Engineer: This site offers a strand edge with backbone groups to satisfy, amid greasy and charged side chains. How does a nanobody meet those needs together? The target is a BppU N-terminal domain-containing protein from Streptosporangiaceae.

Target: MAGIYRLKIDQGSTVKRALRWLRNGVPVDLTGAKARMEIRTSAGGTLLHRLDTINGGLVLGGTDGTIQILIPAAASTAWGTLQGVYDLEVIFPDETVTRLIQGTVAISAEVTTGE

Starting nanobody: QVKLEESGGGLVQAGGSLRLSCAASERLFDNSSVAWFRQAPGAEREFVAVIYWSDGDTYYADSVKGRFTISRDNAKVTVYLQMNNLKREDTAVYFCAVLRLIPVDDGIIIYDYWGQGTQVTVSS

Analyst: Structures and binding changes here are computed, not measured. Numbering is sequential along each chain, not an antibody scheme. The binder's CDR3 pairs with the target's backbone from Ala18 to Asn24, while CDR1, CDR2 and framework residues meet the target's N-terminus. Each variant builds on the best design so far, the template.

Engineer: Binder Tyr52 in CDR2 hydrogen-bonds to target Ala2's backbone and packs against Ile4; Gly107 in CDR3 grazes target Tyr5, Arg17 and Ala18. Does Y52N/G107P at least match the template?

Analyst: No, it is predicted to fall far short, with no reliable docking arrangement. Proline may distort the strand pairing, or the lost ring may matter.

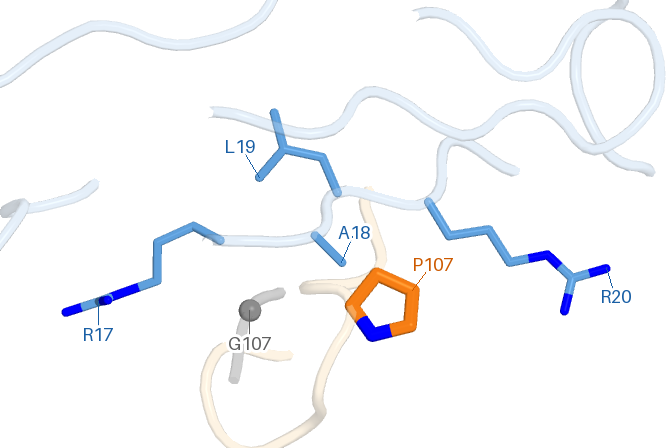
G107P overlaid on the template's pose near target Arg17 to Arg20, with the old side chain gray, the new orange and target residues blue. Dashes in these pictures mark polar contacts in a single prediction; only those that persist from model to model count as bonds in the text.

Engineer: In CDR3, Ile110 packs against target Leu19, Trp21 and Leu100, and Tyr111 against Leu22. What does I110Y/Y111H do to affinity?

Analyst: It raises predicted affinity and becomes the template. Tyr110 keeps that packing and hydrogen-bonds to target Met1's backbone. His111 keeps Leu22, touches Arg23 and bonds to Gly25's backbone. Both rings plausibly help by reaching backbone partners, though neither is tested alone.

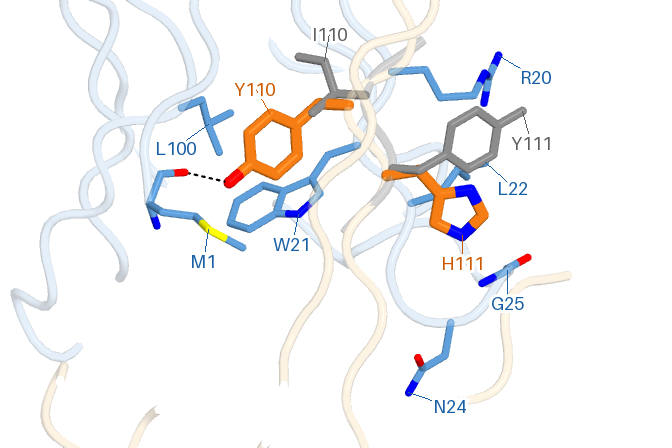
I110Y/Y111H with target Met1, Trp21, Leu22, Gly25 and Leu100.

Engineer: Asp112 in CDR3 hydrogen-bonds to target Trp21 and forms a salt bridge with Arg23. How would D112Q fare?

Analyst: Likely far worse than the template. Gln112 hydrogen-bonds to both and keeps the backbone pairing, but the salt bridge goes, as does Tyr110's bond to Met1. A neutral amide seems a poor substitute for charge here.

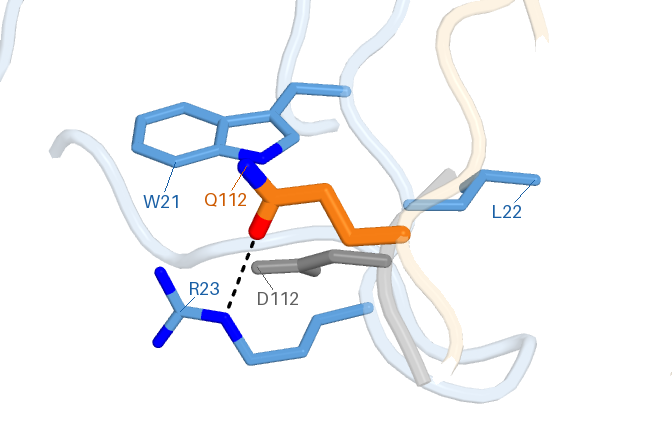
D112Q with target Trp21, Leu22 and Arg23.

Engineer: In CDR3, Leu101 touches target Gly3 and Ile4, and Asp106 pairs with Ala18's backbone. Does L101T/D106S clear the template's bar?

Analyst: No, it is predicted to bind worse. Thr101 touches target Ile4 and Tyr5 and bonds to Ile4's backbone, and Ser106 keeps the pairing. However, Tyr110 loses its Met1 bond and Leu19 contact. A small polar residue at 101 may suit this greasy patch poorly.

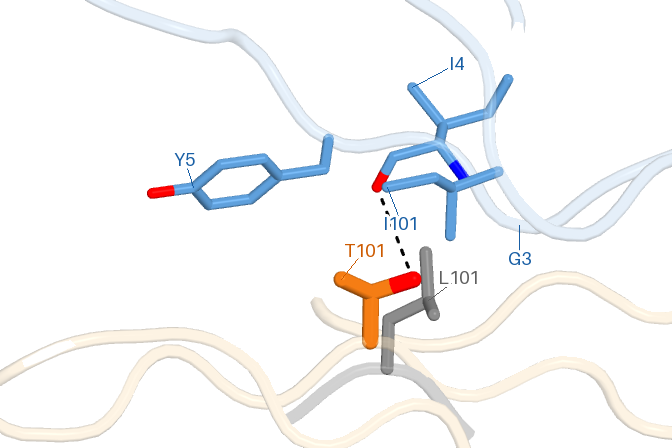
L101T with target Gly3, Ile4, Tyr5 and Ile101.

Engineer: Gly107 skims target Tyr5 and Ala18, and CDR3's Tyr113 skims Asn24. What happens to affinity with G107I/Y113S?

Analyst: Predicted affinity drops sharply. Ile107 packs against Ala18 and Ser113 stays marginal, while framework Trp114 loses its hold on target Arg23 and Asn24. Either change might shift the loop.

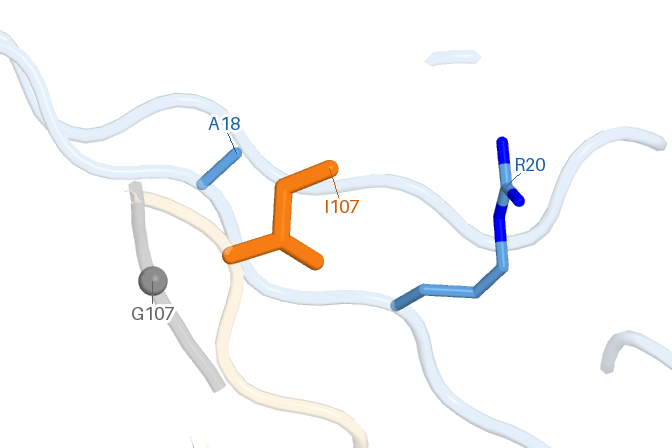
G107I with target Ala18 and Arg20.

Engineer: Next to that glycine, Ile108 packs against target Tyr5 and Leu19. How would G107D/I108M compare?

Analyst: Likely worse. Met108 keeps those contacts and Asp107 bonds to Ala18's backbone, but binder Asp106 loses its own bond there. A side chain at 107 may disturb the start of the pairing.

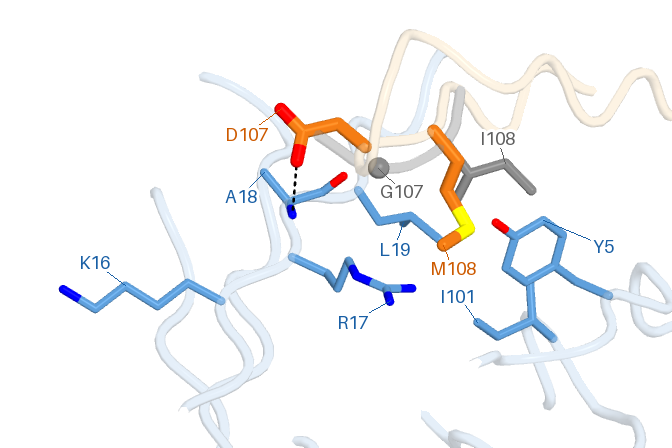
G107D/I108M with target Tyr5, Arg17, Ala18 and Leu19.

Engineer: Leu99 in CDR3 rests on target Met1, and Gly107 makes only glancing contact. Does L99R/G107F keep up with the template?

Analyst: No, it falls far behind in the prediction. Arg99 packs against Met1 and bonds to its backbone, and Phe107 touches target Ala18 and Arg20. Yet the Tyr110 bond to Met1 and the Asp112 bond to Trp21 vanish, so the new contacts may displace more useful ones.

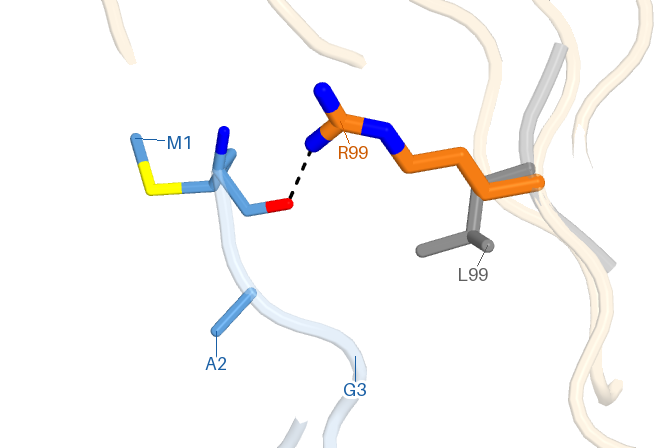
L99R with target Met1, Ala2 and Gly3.

Engineer: Leu101 lies against target Gly3 and Ile4, and Ile108 against Tyr5 and Leu19. What does L101I/I108V do to affinity?

Analyst: It raises it in the model, and both changes carry forward. Binder Ile101 touches Gly3 and Tyr5, while Val108 keeps its predecessor's packing and backbone bonds. Such similar contacts explain little; these branched nonpolar side chains may simply fit better.

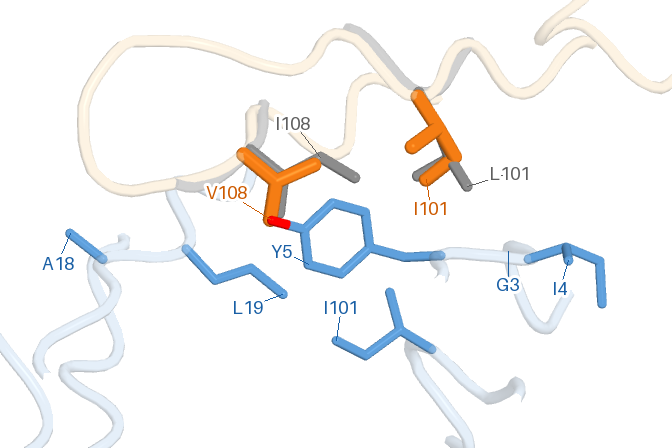
L101I/I108V with target Gly3, Ile4, Tyr5 and Leu19.

Engineer: Tyr110 engages target Met1, Trp21 and Leu100, and Asp112 holds Trp21 and Arg23. How would Y110L/D112R fare?

Analyst: Likely far worse, with no dependable placement on the target. Leucine lacks the hydroxyl, and arginine would presumably repel Arg23.

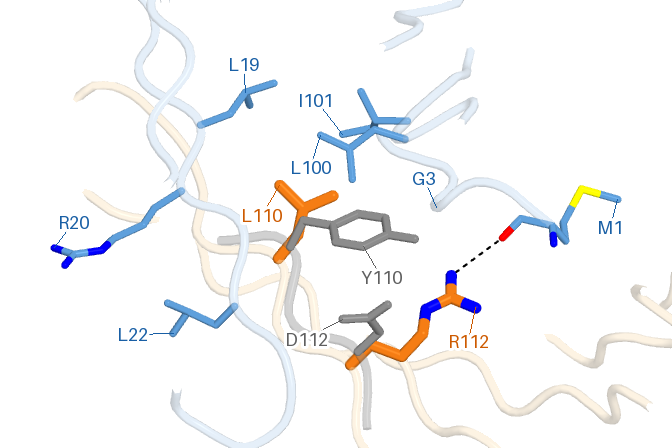
Y110L/D112R with target Met1, Arg20, Leu22 and Leu100.

Engineer: Val108 pairs with the backbone of target Ala18 and Arg20, and Asp112 bridges to Arg23. Is V108P/D112Y at least as good as the template?

Analyst: No, it is predicted to be much weaker, and its pose is uncertain. Proline has no backbone NH for strand pairing and tyrosine has no charge; either could be responsible.

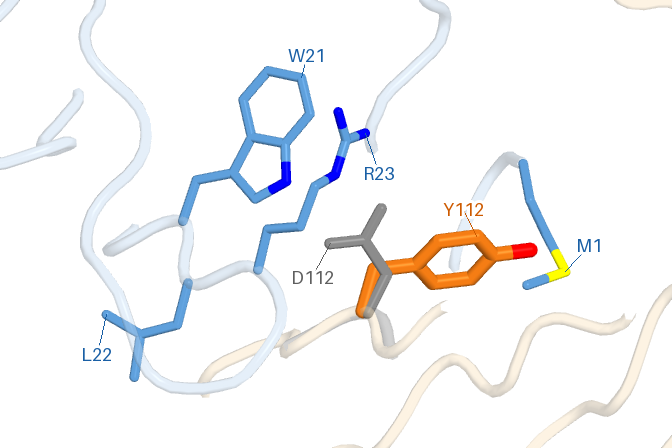
D112Y overlaid on the template's pose, with target Met1, Trp21 and Arg23.

Engineer: Ser33 in CDR1 only brushes target Met1. What does S33K do to affinity?

Analyst: Predicted affinity rises, so Lys33 joins the template. It packs against Met1 and hydrogen-bonds to Ala2's backbone. Its long chain probably supplies a greasy surface while carrying an amine within reach of a carbonyl.

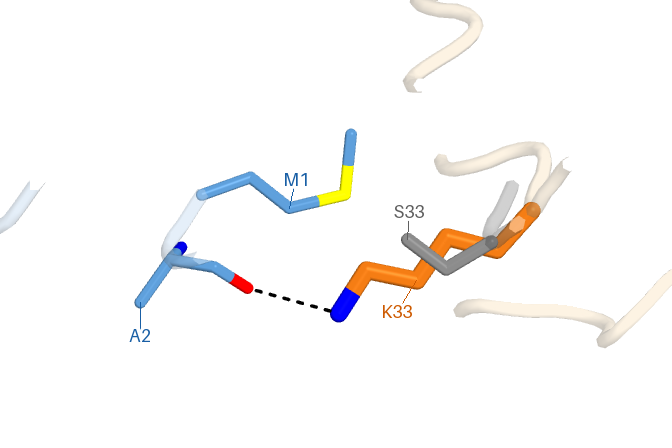
S33K with target Met1 and Ala2.

Engineer: Pro103 in CDR3 has no lasting target contact. How would P103I fare?

Analyst: Likely on par, so the template stays. Ile103 reaches target Tyr5, but that packing apparently adds little.

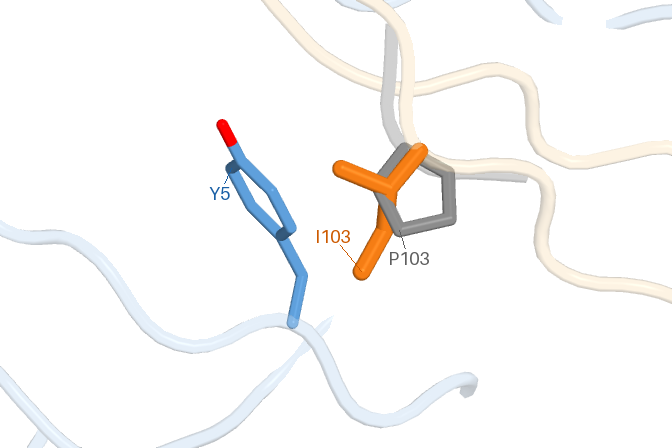
P103I with target Tyr5.

Engineer: Does L99F/P103I meet the bar, replacing the leucine on target Met1 as well as that free proline?

Analyst: Yes, it roughly matches the template in the prediction, without replacing it. Ile103 again touches Tyr5 and Phe99 covers Met1, which gains binder Val50 and Tyr110 as neighbours but loses Ala35. The packing seems rearranged rather than improved.

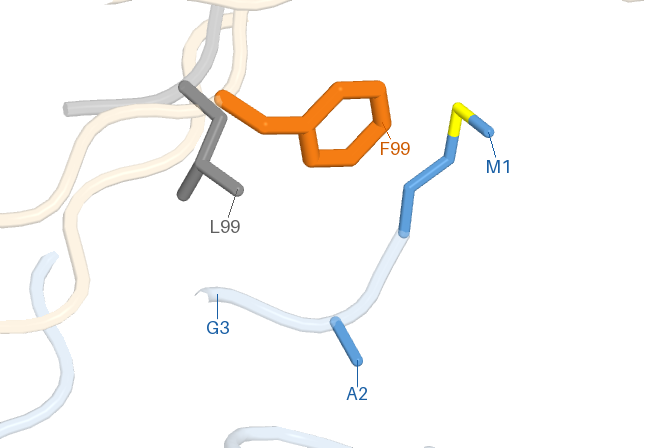
L99F with target Met1, Ala2 and Gly3.

Engineer: Tyr110 bonds to target Met1, and Asp112 to Trp21 and Arg23. What does Y110F/D112S do to affinity?

Analyst: It lowers predicted affinity greatly. The backbone pairing survives and Phe110 packs against target Gly3, Trp21 and Leu100, but both side chains lose their polar bonds. Strand pairing and packing appear insufficient to compensate.

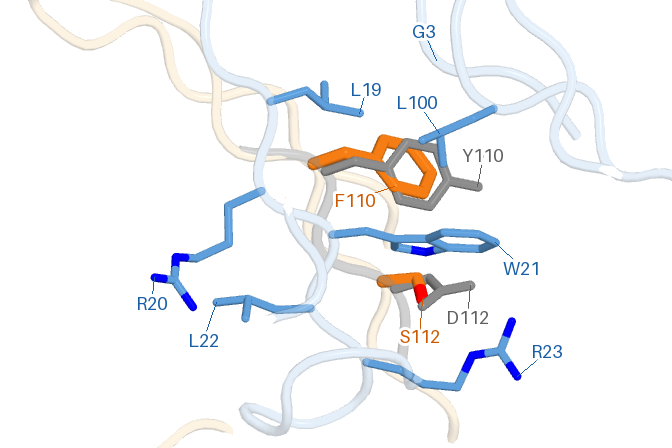
Y110F/D112S with target Gly3, Trp21, Arg23 and Leu100.

Engineer: Leu99 touches target Met1, and Asp106 meets Ala18 through backbone alone. How would L99F/D106N compare?

Analyst: Likely about level, and the template stands. Phe99 keeps Met1, and Asn106 adds bonds to target Arg17 and Lys16's backbone. These may merely replace bonds to water.

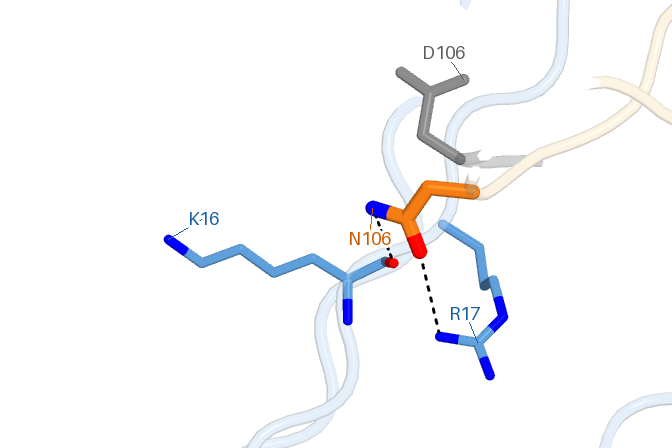
D106N with target Lys16 and Arg17.

Engineer: Ser54 in CDR2 has no stable target contact. Does S54R/D106N, again changing the partner of target Ala18, clear the bar?

Analyst: Yes, it is predicted to tie, so neither change is kept. Arg54 finds no steady partner, and Asn106 retains only the backbone bond, suggesting its extra bonds are unreliable.

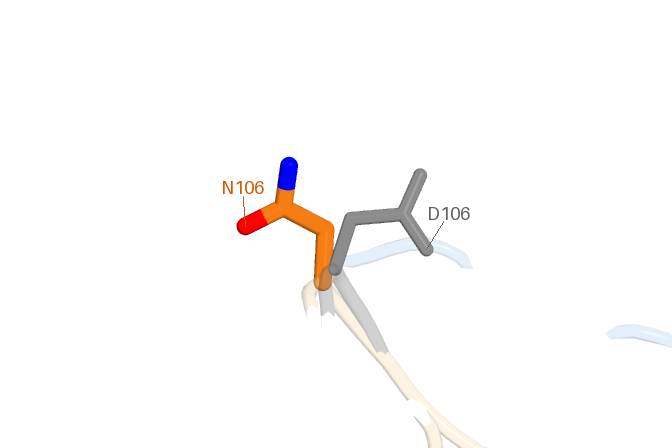
D106N, with no target residue near enough to draw.

Engineer: What does D112Y alone do to affinity, replacing the aspartate that holds target Trp21 and Arg23?

Analyst: Predicted affinity falls steeply, with no trustworthy pose. This change suffices without the proline at 108, probably by removing charge and adding bulk.

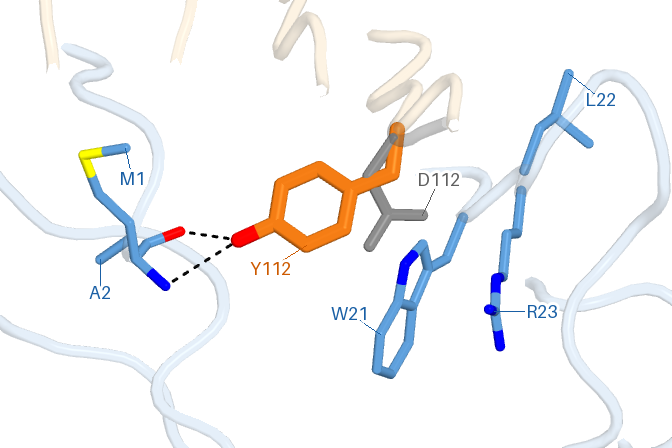
D112Y with target Met1, Trp21, Leu22 and Arg23.

Engineer: Which design is best overall?

Analyst: The one carrying S33K/L101I/I108V/I110Y/Y111H. It is predicted to bind far better than the start, with a confidently modelled interface.

Its sequence: QVKLEESGGGLVQAGGSLRLSCAASERLFDNSKVAWFRQAPGAEREFVAVIYWSDGDTYYADSVKGRFTISRDNAKVTVYLQMNNLKREDTAVYFCAVLRIIPVDDGVIYHDYWGQGTQVTVSS

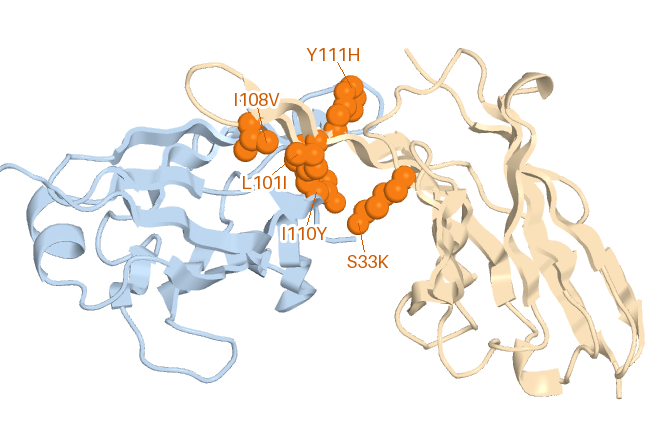
The final complex, with target pale blue, binder pale orange and changed side chains as orange spheres.

Engineer: What does this target want from a binder?

Analyst: The predictions favor a CDR3 strand paired through binder positions 106, 108, 110 and 112, with aspartate at 112 facing target Trp21 and Arg23. They favor lysine alone at 33 for the target's N-terminus and, as pairs, Tyr110 with His111 to reach target backbone, and nonpolar Ile101 with Val108 near target Gly3, Tyr5 and Leu19. Target Met1 suits a nonpolar surround from binder Ala35, Phe37 and leucine or phenylalanine at 99. Positions 54, 103 and 106 tolerate some variation.

They disfavor removing the charge at 112 above all. Proline in the paired strand and replacements for Gly107 also look risky, though those changes always come with another. Extra contacts are no sure gain, especially when they cost existing bonds.